The target is a bacterial DUF2508 family protein.

Target sequence: MTLLELSVEYRAQAQALRARIARLEGLMEEAGTEEERLLLCARLRPLRVMWREARDLSVLTAHYYERGYHRSGRYTV

Starting minibinder sequence: SESERIIERLFSLGLEFLKADERLGEEGPAVEEEVFREQEEIMEEIEELAEEAKEKGLHEILRKLLRILEEIAEMLPSKKFAERFRRLLQ

Co-folded model of the target and the binder:
């Protein structure tokens, strides 16, 4: 699998994580107790980190060849 | 090239590691042992390829990938994978 193909896969993972985050944010708006809200916040924290890291890996893999990294090494992502 | 193959394989393994972690988060303790075994296999191959990448002078791109994987692994119940990624970063 090429880095460009991998960038598409990392983007798909970021989108899936974003959807999971949106579902939990919705549940947090409907939570009836502070205890429920705290549990949902604890679940959201690692998902938000994972979402940002998957997005960053998508960008890193997508730009590897576009900035001339493949040929000259003039750029890094 | 050999450098391109090493990089492509490392990022492919990084994707599989992320997917395994997401599966554990979605399905919970019932799949923990299976996911752990899968991640162990992935980690072993990453360690081999990381050594090859260092020999080829691919330090910066390797470090960027390994730092991200370390951060993901820190959220796991066991810290053993995060420790292994940290060792690779040294």
């Amino acid at each position: 699998m090429t880095l460009l193909e991998l960038s598409v896969e990392y983007r798909a993972q970021a989108q899936a994580l974003r959807a999971r985050i949106a579902r939990l944010e919705g549940l947090m708006e409907e939570a009836g107790t502070e205890e429920e809200r705290l549990l949902l916040c604890a679940r959201l924290r690692p998902l938000r980190v994972m979402w940002r890291e998957a997005r960053d890996l998508s960008v890193l893999t997508a730009h590897y060849y576009e900035r001339g990294y493949h040929r000259s090494g003039r750029y890094t992502v | 090239s050999e450098s391109e193959r090493i990089i492509e394989r490392l990022f492919s393994l990084g994707l599989e590691f992320l997917k395994a972690d997401e599966r554990l988060g979605e399905e919970g303790p019932a799949v923990e042992e299976e996911v752990f075994r899968e991640q162990e296999e992935i980690m072993e191959e990453i360690e081999e390829l990381a050594e090859e990448a260092k020999e080829k002078g691919l330090h910066e791109i390797l470090r960027k990938l390994l730092r991200i994987l370390e951060e993901i692994a820190e959220m796991l119940p066991s810290k053993k994978f995060a420790e292994r990624f940290r060792r690779l970063l040294q």

Every structure and every shift in binding described here is a computed prediction, not a measurement.

Problem: The claim is that the L15F candidate and the starting binder, our first baseline, bind the target about equally. True or false?

Solution: False; the candidate is predicted to bind worse. L15, on the binder's first helix, rests against target E9 and Y10 and makes a backbone hydrogen bond with Y10. With phenylalanine, the binder cannot be placed reliably, which suggests too little room for a ring. Leucine stays.

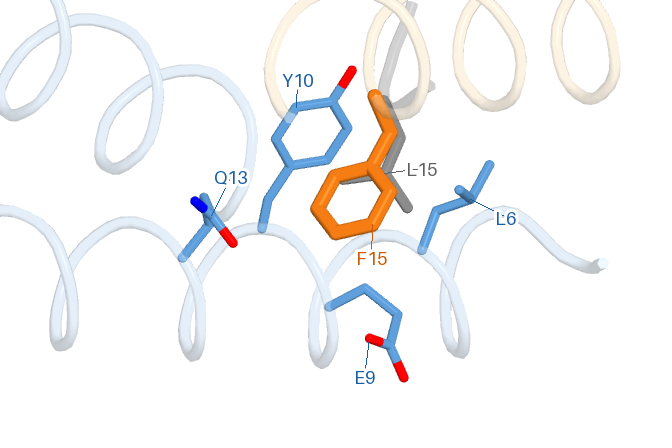
L15F beside target L6, E9, Y10 and Q13, with the old side chain gray, the new one orange and target residues blue. These views use one predicted model apiece and draw its polar contacts as dashes; only those that persist from model to model count as bonds in the text.

Problem: What does E26S do to the binder's affinity for the target?

Solution: Nothing meaningful; predicted affinity holds steady. Neither glutamate nor serine keeps a lasting contact from this first-helix position. Binder E71 and I72 come to rest against target E53 without apparent benefit, and the change is not kept.

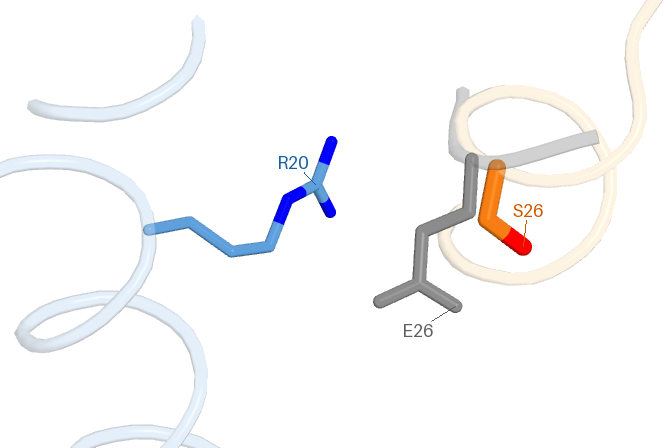
E26S, shown with target R20.

Problem: Does the E71R candidate hold on to the target more tightly?

Solution: Seemingly yes; its predicted grip is far tighter. E71, on the binder's third helix, puts a negative charge near the negative charge of target E53. Arginine instead lies against E53 and forms a salt bridge, probably turning repulsion into attraction. Binder L18 also gains contact with target A54, and binder I72 with E53. This candidate becomes the baseline.

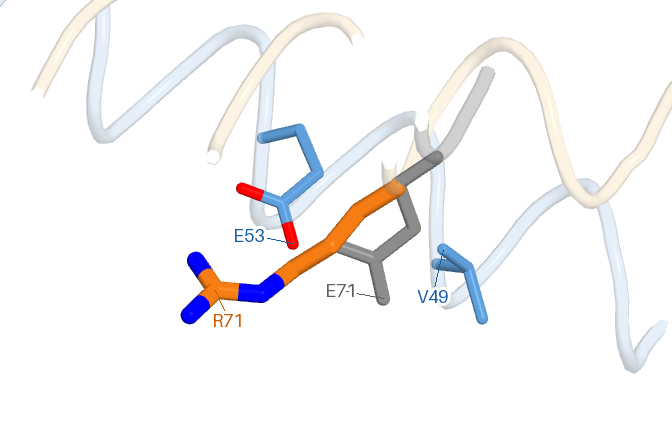
E71R beside target V49 and E53.

Problem: What is the net effect on binding when the baseline takes on E4Y?

Solution: A large predicted loss. E4, early in the binder's first helix, only grazes target Y65, yet tyrosine here leaves no trustworthy bound arrangement. So light a contact does not explain the loss. E4 stays.

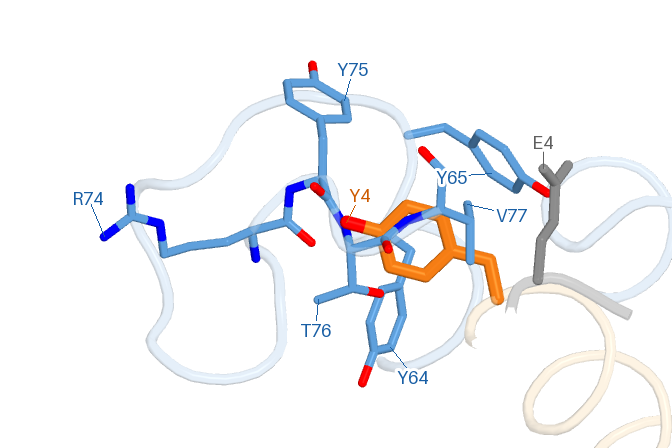
E4Y laid onto the baseline's pose, with target Y64, Y65 and R74 through V77.

Problem: The I72V candidate and the baseline bind about equally. True or false?

Solution: False; the candidate is predicted to bind far worse. Both side chains touch target E53 from the third helix, but binder L18 loses its contact with target Q13. Valine is one carbon smaller, so it may support the surrounding packing less well. The baseline keeps isoleucine.

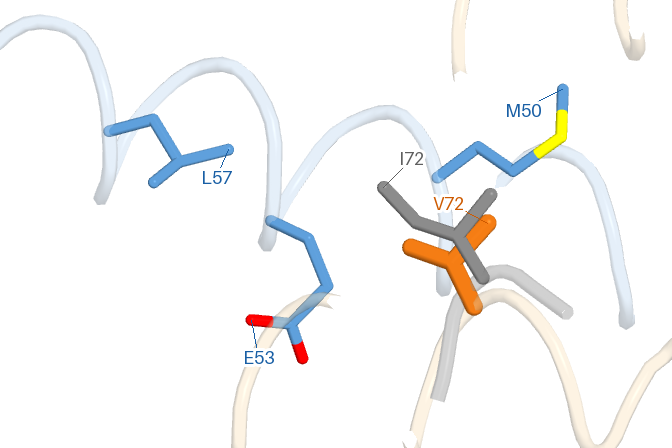
I72V with target M50, E53 and L57.

Problem: What does E4F do to affinity?

Solution: It lowers predicted affinity sharply. Binder E4 merely brushes target Y65, but with phenylalanine the binder's placement becomes uncertain, and the change is dropped. Both aromatic residues fare badly here, so tyrosine's hydroxyl is unlikely to be the cause. Ring bulk or the missing negative charge could be.

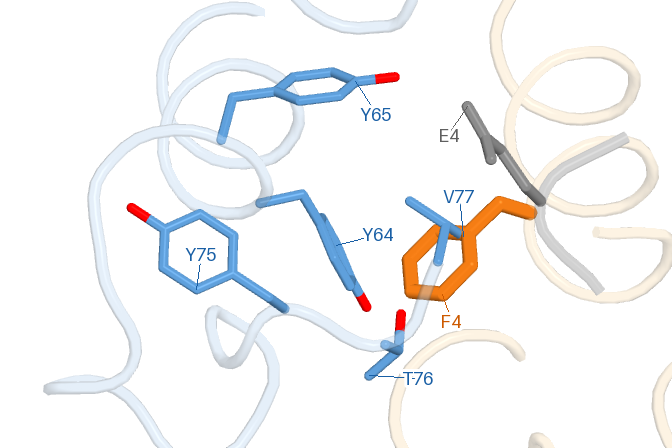
E4F laid onto the baseline's pose, with target Y64, Y65 and Y75 through V77.

Problem: Does the L18F candidate grip the target more firmly?

Solution: Seemingly not; its modelled grip loosens greatly. On the binder's first helix, L18 fits against target Y10, Q13 and A54. Phenylalanine keeps A54 but trades the other two for target L17 and M50. Those greasy partners look suitable for a ring, yet they apparently cannot replace leucine's fit. L18 remains.

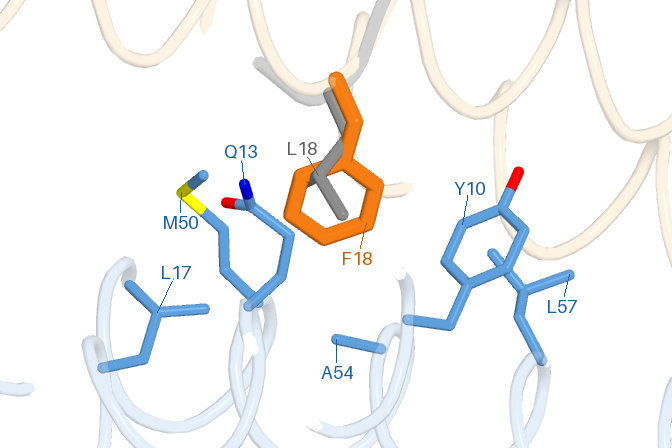
L18F among target Y10, Q13, L17, M50, A54 and L57.

Problem: What is the net effect of altering the baseline with E8Y?

Solution: A large loss in computed binding. Binder E8, on the first helix, lies against target T2 and L3, whereas the tyrosine candidate has no dependable docking position. A broad ring may fit poorly against the start of the target chain. E8 is retained.

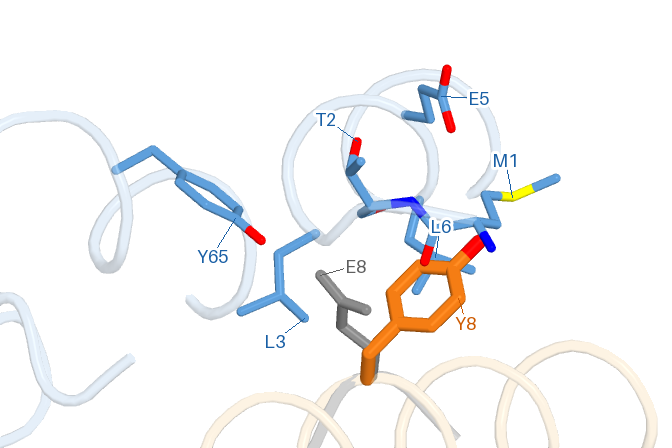
E8Y laid onto the baseline's pose, with target M1, T2, L3, E5, L6 and Y65.

Problem: Suppose S1Y is said to leave binding about where it is. True or false?

Solution: False; predicted binding is worse. The binder's first residue sits in a loop and makes no consistent contact with the target as either serine or tyrosine. The contacts offer no explanation, and serine stays.

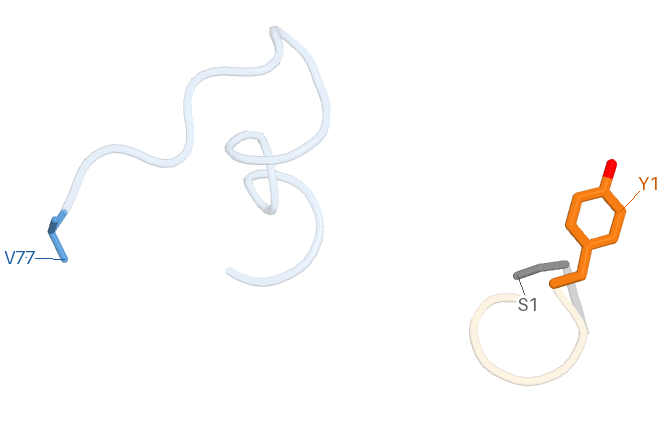
S1Y, shown with target V77.

Problem: How does L15M affect the binder's affinity?

Solution: Predicted affinity falls steeply. In the current baseline, binder L15 touches target L6, E9 and Y10. Methionine preserves the last two contacts and the backbone hydrogen bond but lets go of L6. Binder S12 also loses target L6, and binder L18 loses target Q13, although binder M75 gains target R45. The longer side chain may unsettle the first helix's seating, and it is not adopted.

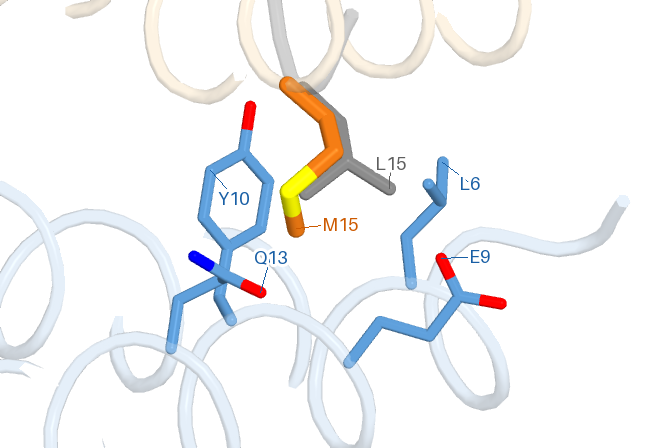
L15M beside target L6, E9, Y10 and Q13.

Problem: Does the R71G candidate hold the target more tightly?

Solution: Seemingly not; its predicted hold is much looser. Glycine gives up the packing and salt bridge between binder R71 and target E53, and only skims target V49 and E53. This suggests that arginine contributes an attraction of its own, though glycine may also destabilize the helix. R71 stays.

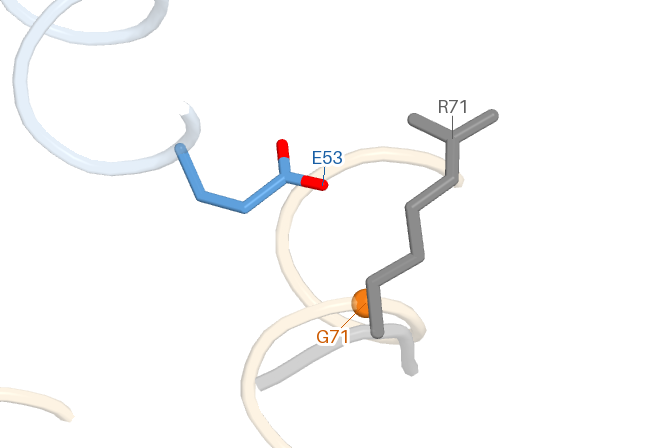
R71G beside target E53.

Problem: On balance, what happens to binding with F11M?

Solution: A large net loss is predicted. F11, on the binder's first helix, nestles among target L3, L57, L60 and T61. Methionine retains only L57 of these, touching target L6 and Y10 instead, while the backbone hydrogen bond with Y10 survives. Binder S12, L18 and R71 each lose a packing contact. A new salt bridge from binder K19 to target E9 and contact between binder L65 and target L57 do not compensate. The ring probably fills this largely hydrophobic patch better, and it is kept.

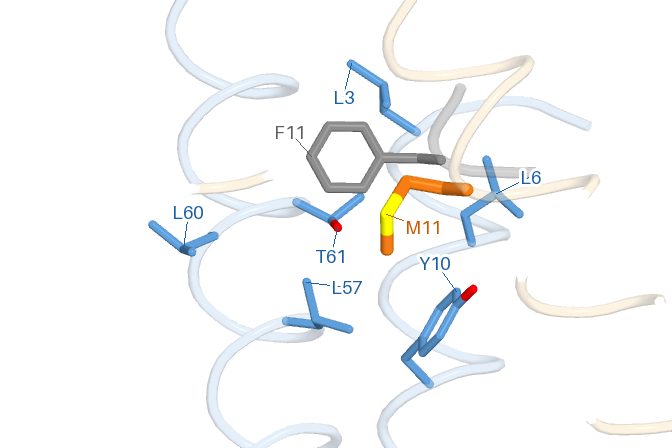
F11M among target L3, L6, Y10, L57, L60 and T61.

Problem: The L15A candidate binds about as well as the baseline. True or false?

Solution: True; the two are predicted to bind about equally. Alanine gives up target L6 and E9 but still touches target Y10, and makes backbone hydrogen bonds with both Y10 and Q13. Binder K19 gains a salt bridge with target E9. These additions may offset the lost packing. With no clear gain, the baseline keeps leucine.

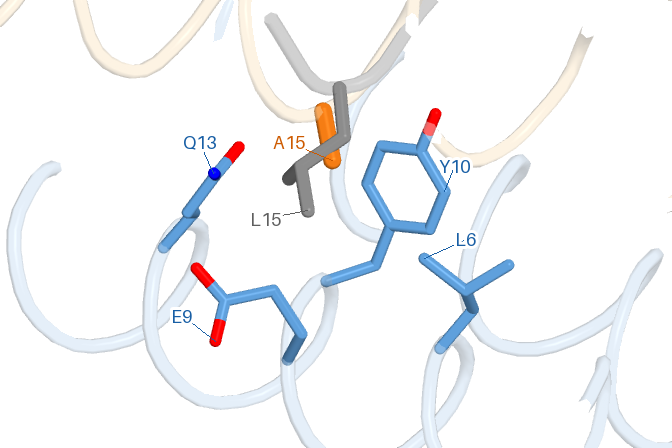
L15A beside target L6, E9, Y10 and Q13.

Problem: What does M75E do to affinity for the target?

Solution: Nothing of note; computed affinity stays level. Binder M75, on the third helix, lies against target P46, V49 and M50. Glutamate keeps the first two, while binder E22 gains a salt bridge with target R20. The M50 contact appears dispensable or compensated. The change is not carried forward.

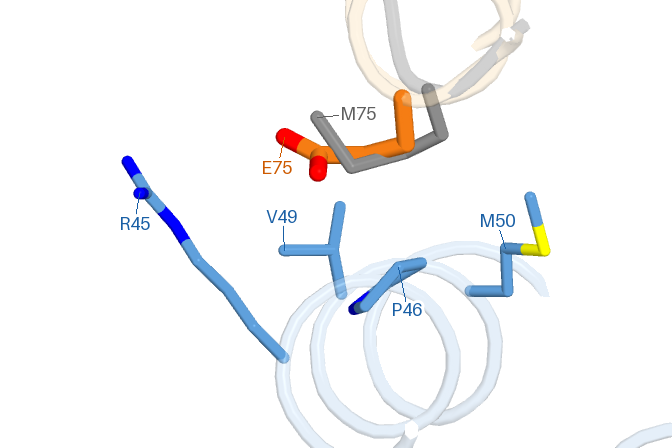
M75E with target R45, P46, V49 and M50.

Problem: Does E8D give the binder a firmer hold?

Solution: Seemingly not; the predicted hold weakens greatly. Binder E8 reaches target T2 and L3, but with aspartate no convincing complex emerges. Since the charge is the same, glutamate's extra length or greater preference for helices may be what matters. The baseline stands.

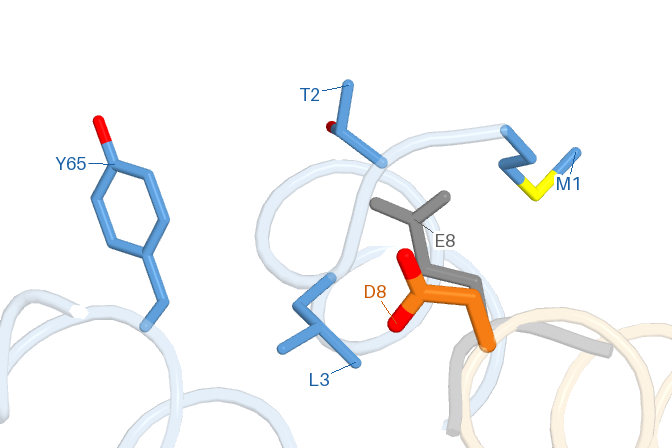
E8D with target M1, T2, L3 and Y65.

Problem: What is the net effect on binding of L15R?

Solution: A large predicted loss. Where binder L15 sits against target L6, E9 and Y10, arginine leaves the binding geometry unresolved, despite the prospect of pairing with E9. Alanine is tolerated while phenylalanine, methionine and arginine are not, so this site seems to need a compact side chain. Leucine again stays.

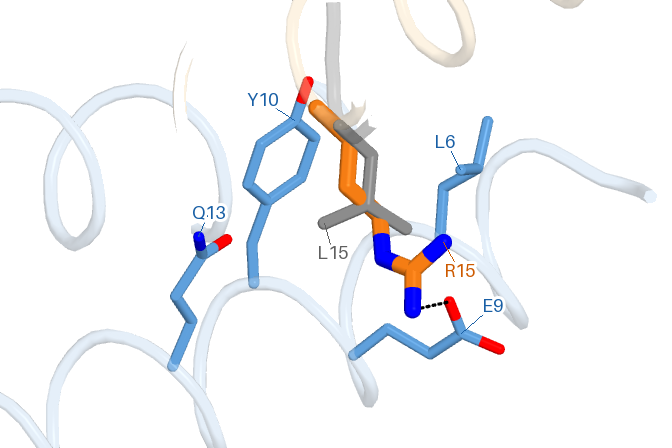
L15R beside target L6, E9, Y10 and Q13.

Problem: The claim is that the I7F candidate matches the baseline in binding. True or false?

Solution: False; it is expected to bind far worse. I7, on the binder's first helix, makes a hydrophobic contact with target L3. Phenylalanine is also hydrophobic, yet it yields no reliable placement, which points to size or shape as the difficulty. I7 is retained.

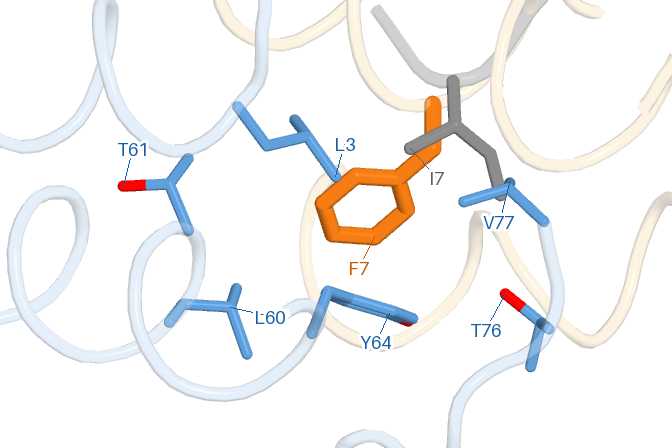
I7F laid onto the baseline's pose, with target L3, L60, T61, Y64, T76 and V77.

Problem: What does F11D do to the binder's affinity?

Solution: It greatly lowers predicted affinity. Binder F11 covers target L3, L57, L60 and T61, while the aspartate candidate finds no well-defined seat. Burying a small charged group among leucines is likely to be costly, on top of losing the ring. F11 remains.

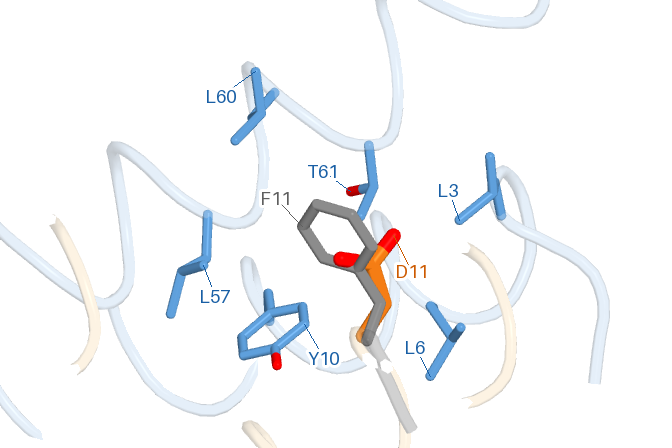
F11D laid onto the baseline's pose, with target L3, L6, Y10, L57, L60 and T61.

Problem: Does the I68A candidate hold on to the target more tightly?

Solution: Seemingly yes; its predicted grip tightens. On the binder's third helix, alanine touches target E53 and L57 just as isoleucine does, so the differences lie elsewhere. Binder F11 gains target Y10 and loses L57, binder L18 gains target M50, and binder S12 loses target L6. Binder E22 forms a salt bridge with target R20, though that also appears with M75E without a net benefit. The smaller side chain may let the helices settle more favorably. This candidate becomes the baseline.

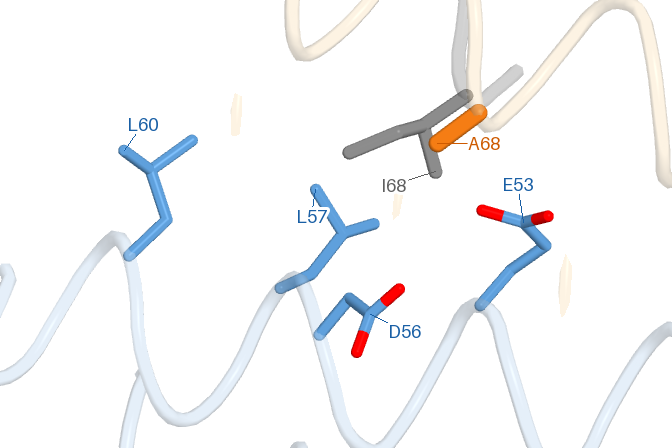
I68A with target E53, D56, L57 and L60.

The best design overall carries E71R and I68A. It is predicted to bind far better than the start, and its interface is modelled with confidence.

Final sequence: SESERIIERLFSLGLEFLKADERLGEEGPAVEEEVFREQEEIMEEIEELAEEAKEKGLHEILRKLLRALERIAEMLPSKKFAERFRRLLQ

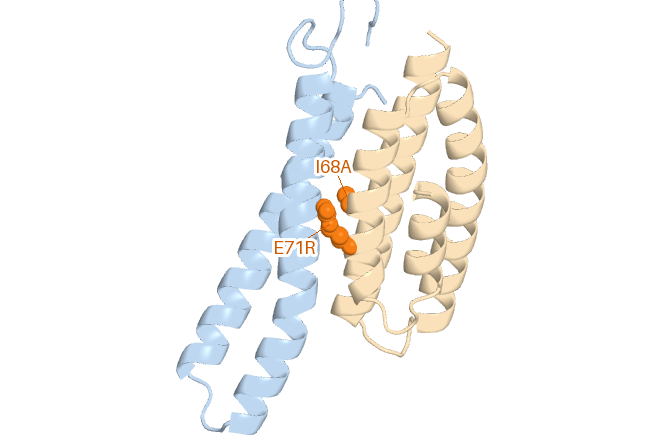
The whole final complex, with the target pale blue, the binder pale orange and binder A68 and R71 as orange spheres.

The predictions favor a binder that meets this target with its first and third helices. On the first, they favor an aromatic F11 against target L3, Y10, L60 and T61, isoleucine at 7 beside target L3, and leucine at 18 against target Y10, Q13, M50 and A54. Binder position 15 suits leucine or alanine, and glutamate fares best among the residues tried at 4 and 8. On the third helix, they favor a positive R71 opposite target E53, a small alanine at 68 and isoleucine over valine at 72, while 75 accepts methionine or glutamate.

They argue against aromatic rings at binder positions 1, 4, 7, 8, 15 and 18, long side chains at 15, a shortened acid at 8, removing the ring at 11, and either glutamate or glycine at 71.